Target, the TrpR-like protein YerC/YecD from the Parcubacteria group (possibly a single domain of it): MAKFHPHNKLSNADKEEYFIQLCFVLSKTRNIIEAANILKDLLTAQEVEMVGKRLQIADMLMEGFSYNVIKKTLKTSDSTIARVHEWLKLAGNGFRLAKEKLEDYNRKEKQTMISKGSSWSSMKRKYPMYFWPQIILEEIVANSSKKQRMRIKQVLSRMKQKTEFSERVKLLLK

Starting design, a 64-residue minibinder: NELDMDEKEILLLLKALNIADNYVKHDFTDKERKEALKELREMKKKTKNKFVYSIIEFFIDNID

The site was largely helical. The binder's first helix lay along a nonpolar surface that included target Ile136, Ile140, Val155, Met159 and Phe165, with salt bridges to target Arg151, Arg158, Glu164 and Arg168. Its third helix met target Trp120, Met129 and Trp132, and its N-terminal loop reached target Asn143 and Gln148.

Every structure and binding effect described here was predicted by computation, and none was measured. Each mutant was compared with the parent sequence, meaning the best design up to that point.

## Mutant 1: N18M

Binder Asn18, in the first helix, rested against target Phe165. In the predicted binding comparison of N18M with the parent sequence, the advantage went to the mutant. Met18 stayed on Phe165 and also reached target Met159. A flexible, nonpolar side chain probably suited this patch better than an amide, which gives up favorable interactions with water when buried. N18M was carried forward.

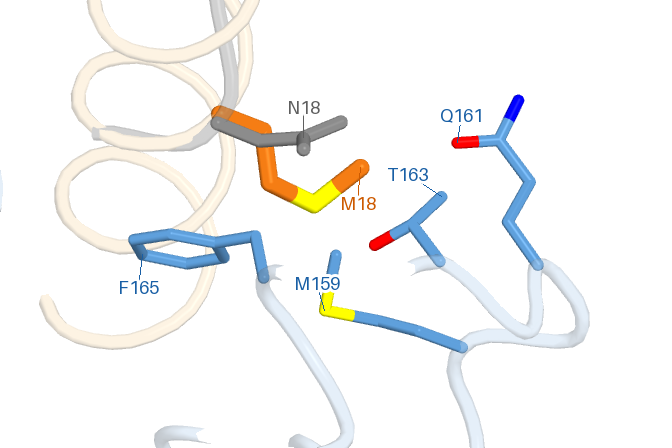
N18M near target Met159, Gln161, Thr163 and Phe165, with the old side chain in gray, the new one in orange and target residues in blue. In every panel, a dashed line is a polar contact in that particular model; the text counts only contacts that most of the models share.

## Mutant 2: L3Y

Binder Leu3, in the N-terminal loop, lay against target Asn143 and formed a backbone hydrogen bond with target Gln148. L3Y appeared to help predicted binding. Tyr3 kept those interactions, added packing against target Glu139 and Ile140, and hydrogen-bonded to Glu139, although binder Leu14 lost touch with target Val155. Tyrosine likely fitted this mixed surface because its ring could cover nonpolar atoms while its hydroxyl met a carboxylate. L3Y joined N18M in the parent sequence.

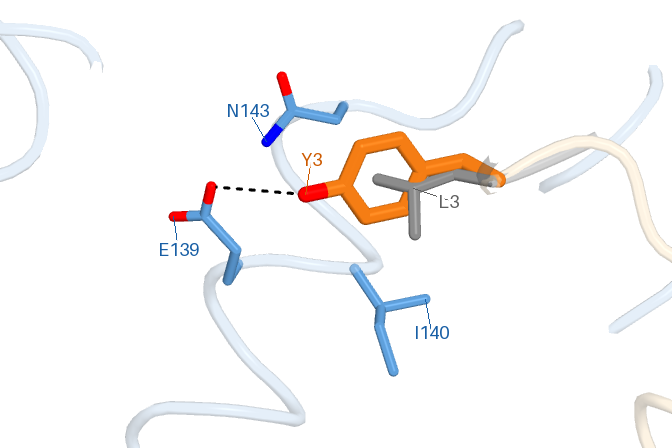
L3Y beside target Glu139, Ile140 and Asn143.

## Mutant 3: L17Y

Binder Leu17, in the first helix, sat among target Pro133, Ile136 and Phe165. L17Y was judged a large loss for predicted binding. The mutant could not be placed on the target with confidence, so no new contacts could be assigned. A plausible explanation was that this nonpolar pocket had neither room for the longer ring nor a partner for its hydroxyl. Leu17 was retained.

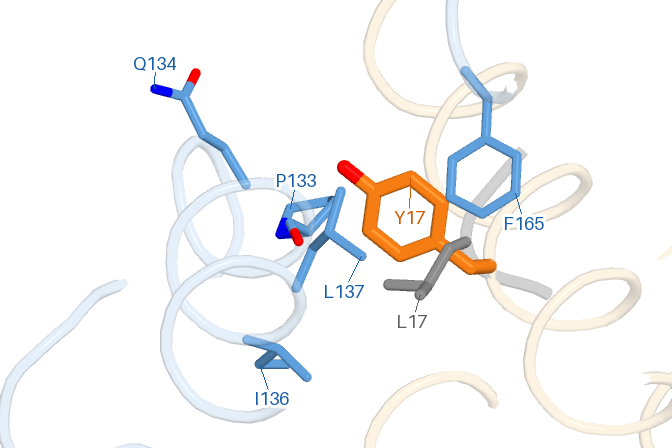
L17Y with target Pro133, Gln134, Ile136, Leu137 and Phe165.

## Mutant 4: L13K+D64R

Binder Leu13, in the first helix, packed against target Ile140, while Asp64 at the binder's C-terminus had no consistent partner on the target. Relative to the parent sequence, predicted binding of L13K+D64R deteriorated sharply. No reliable bound arrangement emerged. Placing a charged lysine against isoleucine was the more obvious liability, but neither change was tested alone, and both were discarded.

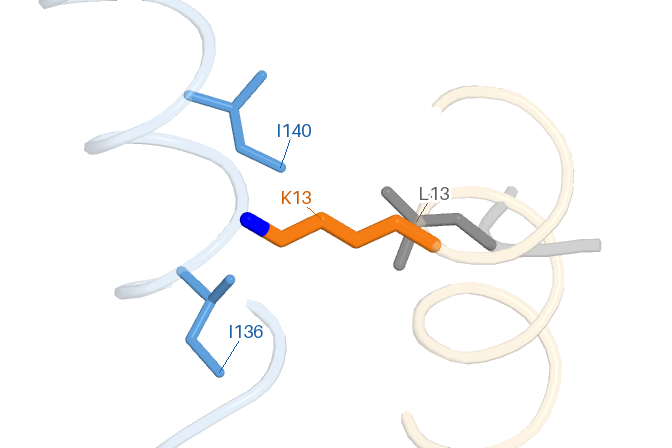
L13K near target Ile136 and Ile140.

## Mutant 5: D27N

Binder Asp27, in the loop after the first helix, hydrogen-bonded to target Ser66 and the backbone of target Asn68. The predicted affinity of D27N was similar to that of the parent sequence. Asn27 bonded to the backbone of target Tyr67 instead. Neither the negative charge nor the particular hydrogen bonds seemed important at this edge of the interface. The change was not adopted.

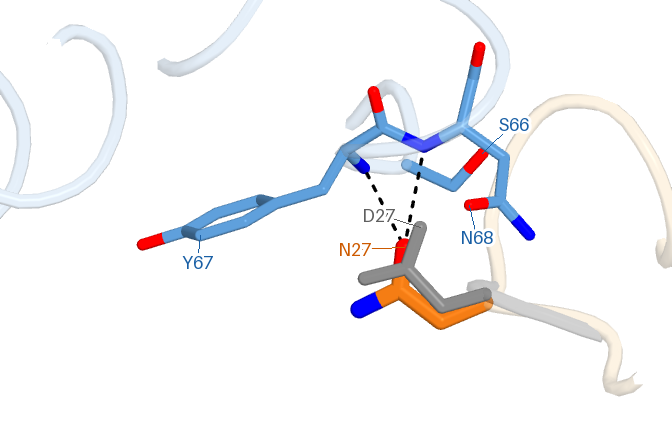
D27N alongside target Ser66, Tyr67 and Asn68.

## Mutant 6: M5W

Binder Met5, in the N-terminal loop, engaged target Gln148 and Arg151 through backbone hydrogen bonds. The computed outcome of M5W was a loss of binding to the target. Trp5 preserved those bonds and settled against target Ile140, while binder Phe51 lost its contact with that residue. Binder Lys25 also gained a contact with target Gly64. The bulky indole may have displaced a useful packing partner from Ile140 without making up for it. Met5 was kept.

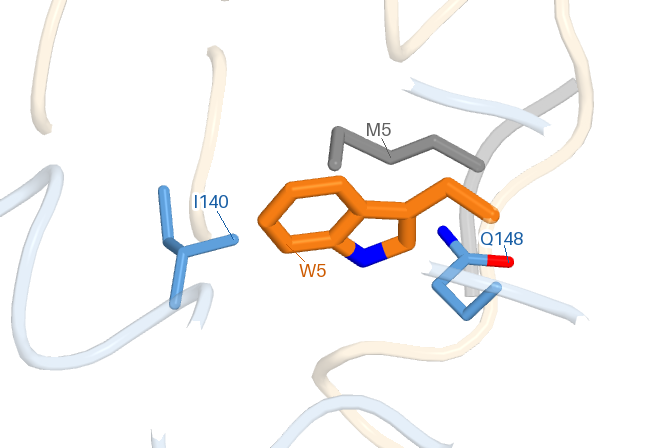
M5W with target Ile140 and Gln148.

## Mutant 7: A20R+N62V

Binder Ala20, in the first helix, only grazed target Met129 and Pro133, and binder Asn62, in the third, rested on Met129. When A20R+N62V was set against the parent sequence, predicted binding favored the parent. Arg20 packed against Pro133, whereas Val62 left Met129 and merely brushed target Lys40. Binder Leu14 and Leu17 gained contacts with target Leu156 and Leu137, respectively. A large charged residue beside a nonpolar surface, the lost Met129 contact, or both could have been responsible. Neither change was retained.

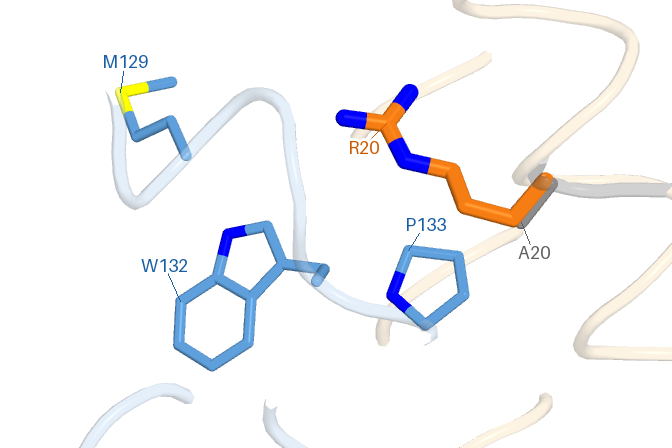
A20R near target Met129, Trp132 and Pro133, with the old binder laid onto the new pose.

## Mutant 8: D27H

This mutant returned to binder Asp27, the loop residue bonded to target Ser66 and the Asn68 backbone. D27H appeared neutral for predicted binding. His27 made no persistent contact with the target. Together with D27N, this suggested that the loop's hydrogen bonds contributed little, perhaps because water could readily replace them. Asp27 remained in place.

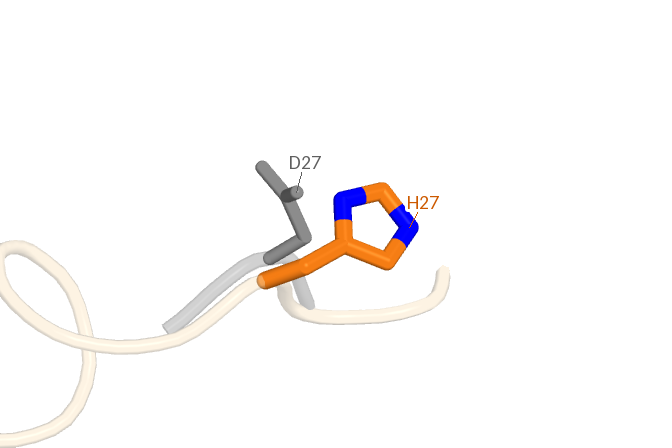
D27H, with the old binder laid onto the new pose and no target residue close enough to be drawn.

## Mutant 9: L17I

Binder Leu17 still occupied the pocket formed by target Pro133, Ile136 and Phe165. L17I was judged to make little difference to predicted binding. Ile17 touched the same target residues. Read alongside L17Y, this suggested that the pocket accepted different branching in an aliphatic side chain of the same size, but not a larger, more polar ring. The parent sequence kept its leucine.

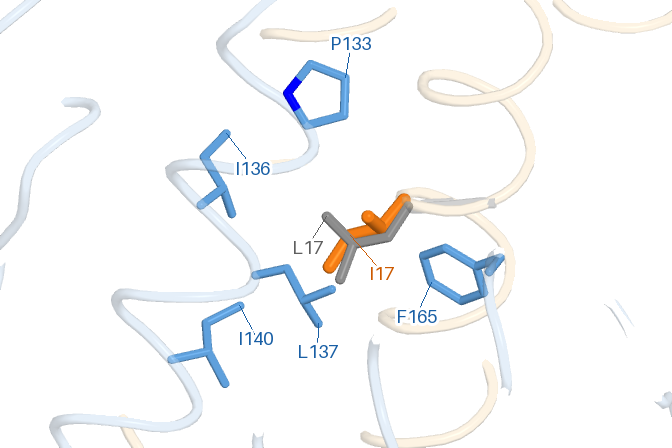
L17I among target Pro133, Ile136, Leu137, Ile140 and Phe165, with the old binder laid onto the new pose.

## Mutant 10: L14D+F28Y

Binder Leu14, midway along the first helix, packed against target Met159, and binder Phe28, in the following loop, made only glancing contact with target Asn68. With L14D+F28Y, predicted binding fell far below that of the parent sequence. The binder shifted on the target, leaving Asp14 against target Leu156 and Met159 and Tyr28 without a steady partner. Binder Met18 lost target Phe165, while binder Tyr23, Phe58 and Asn62 gained contacts with target Met129, Met123 and Lys124, respectively. Burying a carboxylate among nonpolar residues was the likelier cause, although the pairing prevented a firm assignment. Both changes were dropped.

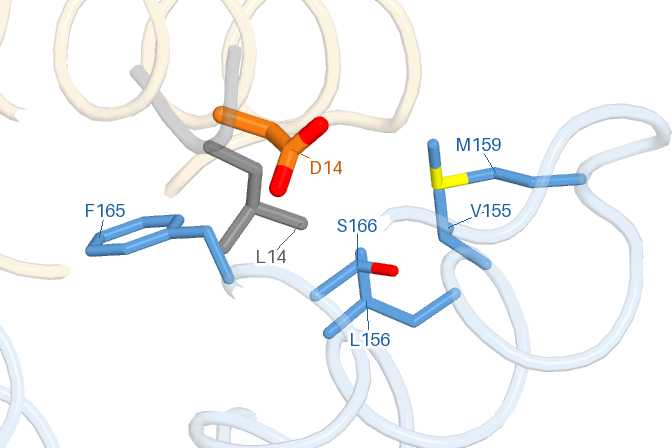
L14D with target Val155, Leu156, Met159, Phe165 and Ser166.

## Mutant 11: L14E

Binder Leu14, which lay on target Met159, was next changed alone. The predicted affinity of L14E was much lower than that of the parent sequence. Glu14 touched target Met159 and Phe165 and hydrogen-bonded to target Thr163, but binder Met18 again lost Phe165. The new bond probably could not repay the cost of removing a charge from water, which also supported Asp14 as the main liability in the previous mutant. Leu14 was retained.

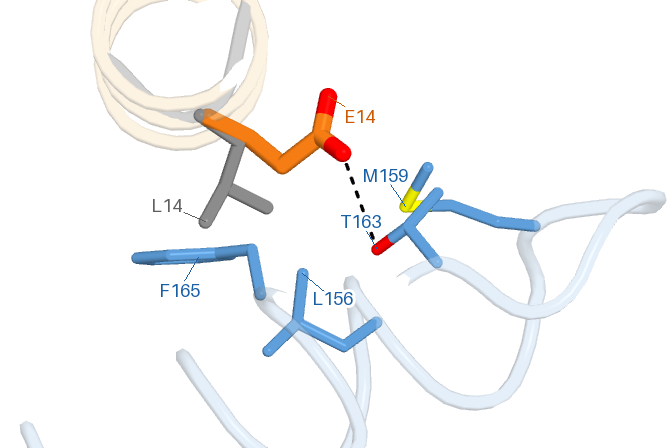
L14E near target Leu156, Met159, Thr163 and Phe165, with the old binder laid onto the new pose.

## Mutant 12: F28H

Binder Phe28 sat in a loop at the rim of the site, just within reach of target Asn68. The computed outcome of F28H was no real change in binding. His28 had no lasting target contact. Around target Pro133, binder Phe59 gained a contact and binder Leu17 lost one. Position 28 seemed too peripheral for this exchange of rings to matter, and the change was not kept.

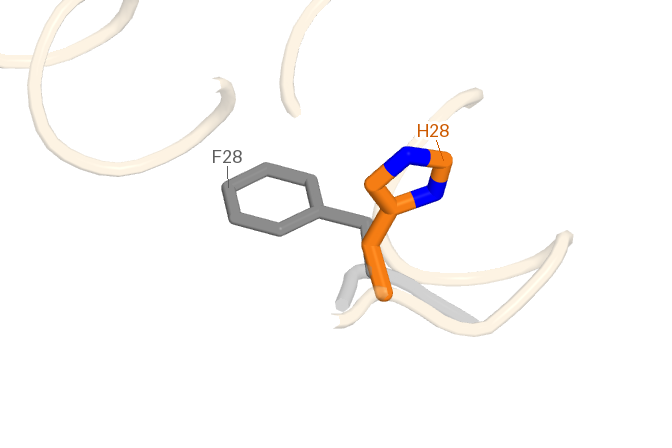
F28H, with the old binder laid onto the new pose and no target residue near enough to be shown.

## Mutant 13: F58S

Binder Phe58, in the third helix, packed against target Trp120, Lys124 and Trp132. The predicted binding comparison of F58S with the parent sequence was effectively a tie. Ser58 lost Trp120, stayed against Trp132 and hydrogen-bonded to Lys124. Binder Tyr23, Asp27 and Phe59 gained interactions with target Met129, Asn68 and Trp132, respectively, while binder Leu17 lost target Pro133. The gains may have offset the lost packing, and a large ring seemed unnecessary here. The parent sequence was unchanged.

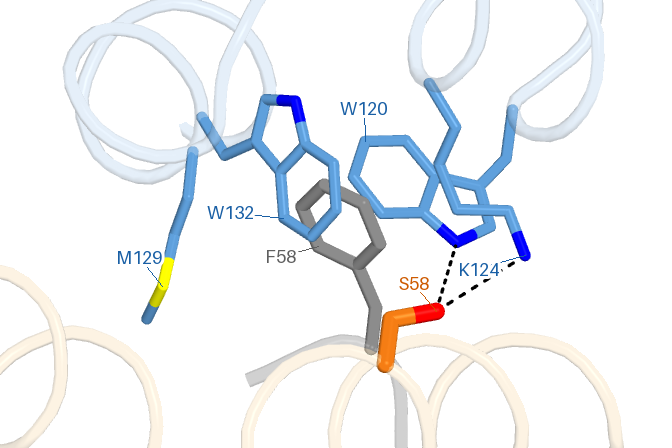
F58S with target Trp120, Lys124, Met129 and Trp132.

## Mutant 14: M5R+K25L

Binder Met5 formed backbone hydrogen bonds with target Gln148 and Arg151. Binder Lys25, at the end of the first helix, touched target Phe65 and lay near the like-charged target Arg168. M5R+K25L appeared to hurt predicted binding severely. Arg5 held no steady contact, and Leu25 only skimmed target Glu164 and Arg168. Binder Tyr3 lost target Ile140 and Asn143, and binder Leu17 lost target Pro133, although binder Leu14 and Tyr23 gained target Val155 and Met129, respectively. An arginine near target Arg151 may have loosened the N-terminal loop through repulsion, but its effect could not be separated from that of K25L. Neither change was adopted.

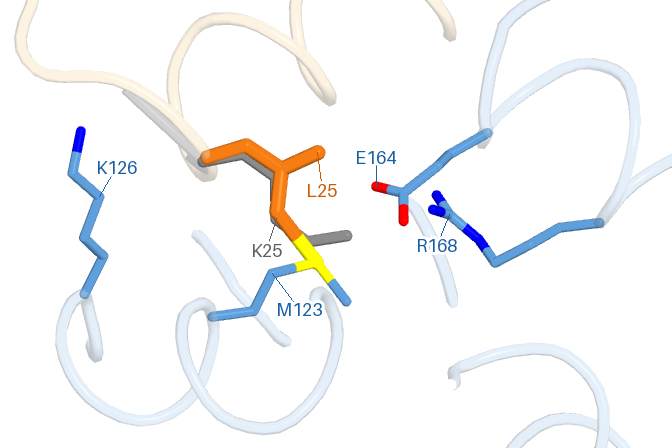
K25L near target Met123, Lys126, Glu164 and Arg168, with the old binder laid onto the new pose.

## Mutant 15: E2P+F58L

Binder Glu2, in the N-terminal loop, had no regular target contact, while binder Phe58 lay against target Trp120, Lys124 and Trp132. E2P+F58L was judged a gain for predicted binding. Pro2 likewise stayed clear of the target, and Leu58 kept the partners of Phe58. Binder Leu14, Tyr23 and Phe51 gained packing against target Val155, Met129 and Trp120, respectively. Leucine may have let the helices settle more closely, or proline may have stiffened the loop; neither was tested alone. Both changes were carried forward.

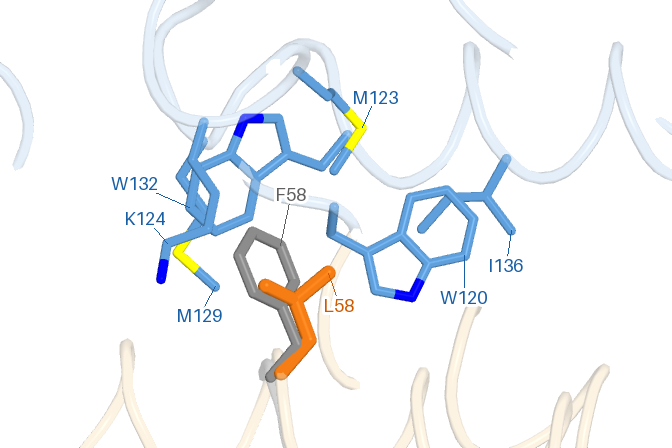
F58L among target Trp120, Met123, Lys124, Met129, Trp132 and Ile136.

## Mutant 16: K25T+S54P

In the updated parent sequence, binder Lys25 packed against target Tyr130, still near target Arg168, and binder Ser54, in the third helix, hydrogen-bonded to target Trp120. Relative to that parent, predicted binding of K25T+S54P deteriorated greatly. Thr25 had no stable contact, and Pro54 only brushed target Asn37. Binder Ile55 and Leu58 lost Trp120, and binder Asn62 lost target Trp132. Proline lacks the backbone NH that a helix needs, so distortion of the third helix was a likely cause, though K25T may have contributed. Both changes were discarded.

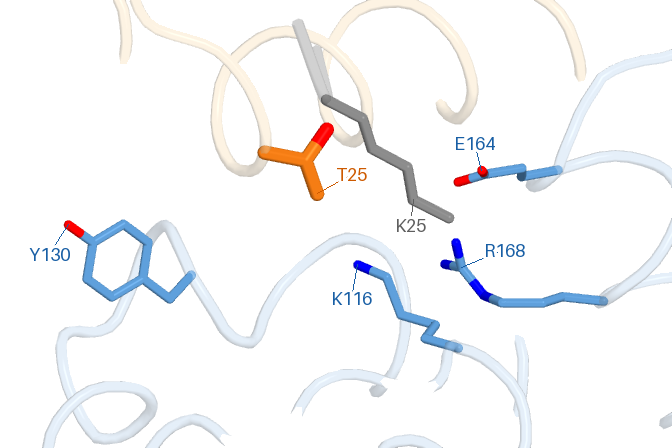
K25T with target Lys116, Tyr130, Glu164 and Arg168.

## Final design and requirements of the site

The best design carried E2P+L3Y+N18M+F58L. Its predicted binding was far better than that of the starting design, and its interface was modelled with confidence.

Final sequence: NPYDMDEKEILLLLKALMIADNYVKHDFTDKERKEALKELREMKKKTKNKFVYSIIELFIDNID

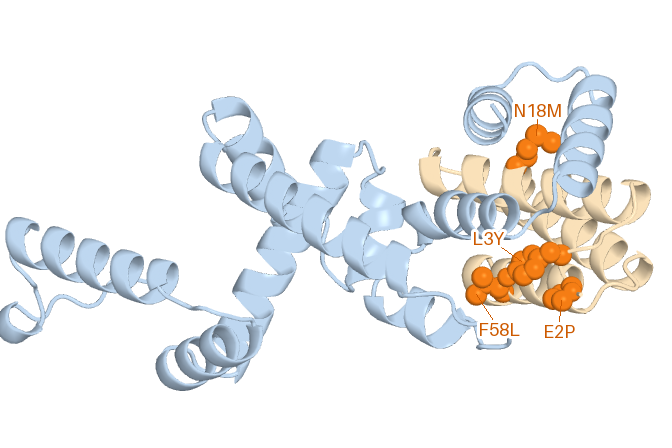
The final complex, with the target in pale blue, the binder in pale orange and side chains that differ from the start as orange spheres.

The predictions favored a continuous nonpolar face on the binder's first helix. Binder Ile10, Leu11, Leu13 and Leu14 covered target Ile140, Ile152, Val155, Leu156 and Met159. Position 17 suited leucine or isoleucine, and position 18 favored methionine over asparagine against target Phe165. Binder Asp4, Glu7 and Asp21 flanked this face with salt bridges to target Arg151, Arg158 and Arg168, although these were never varied.

In the binder's N-terminal loop, the predictions favored tyrosine at position 3, reaching target Glu139 and Ile140, and methionine at position 5, with its backbone bonds intact. On the third helix, binder Phe51, Ser54, Ile55 and Leu58 gathered around target Trp120. Position 58 did not need an aromatic ring, and loop positions 27 and 28 appeared permissive.

The clearest things to avoid were an acidic residue at binder position 14, tyrosine at 17 and tryptophan at 5. Paired changes also cast doubt on positive charge at 5, 13 or 20 and on proline at 54, and neither mutant that replaced binder Lys25 was favored, despite its nearness to target Arg168. Overall, the predictions favored well-fitted nonpolar side chains in the center of the site, unbroken helices, and polar groups at the rim.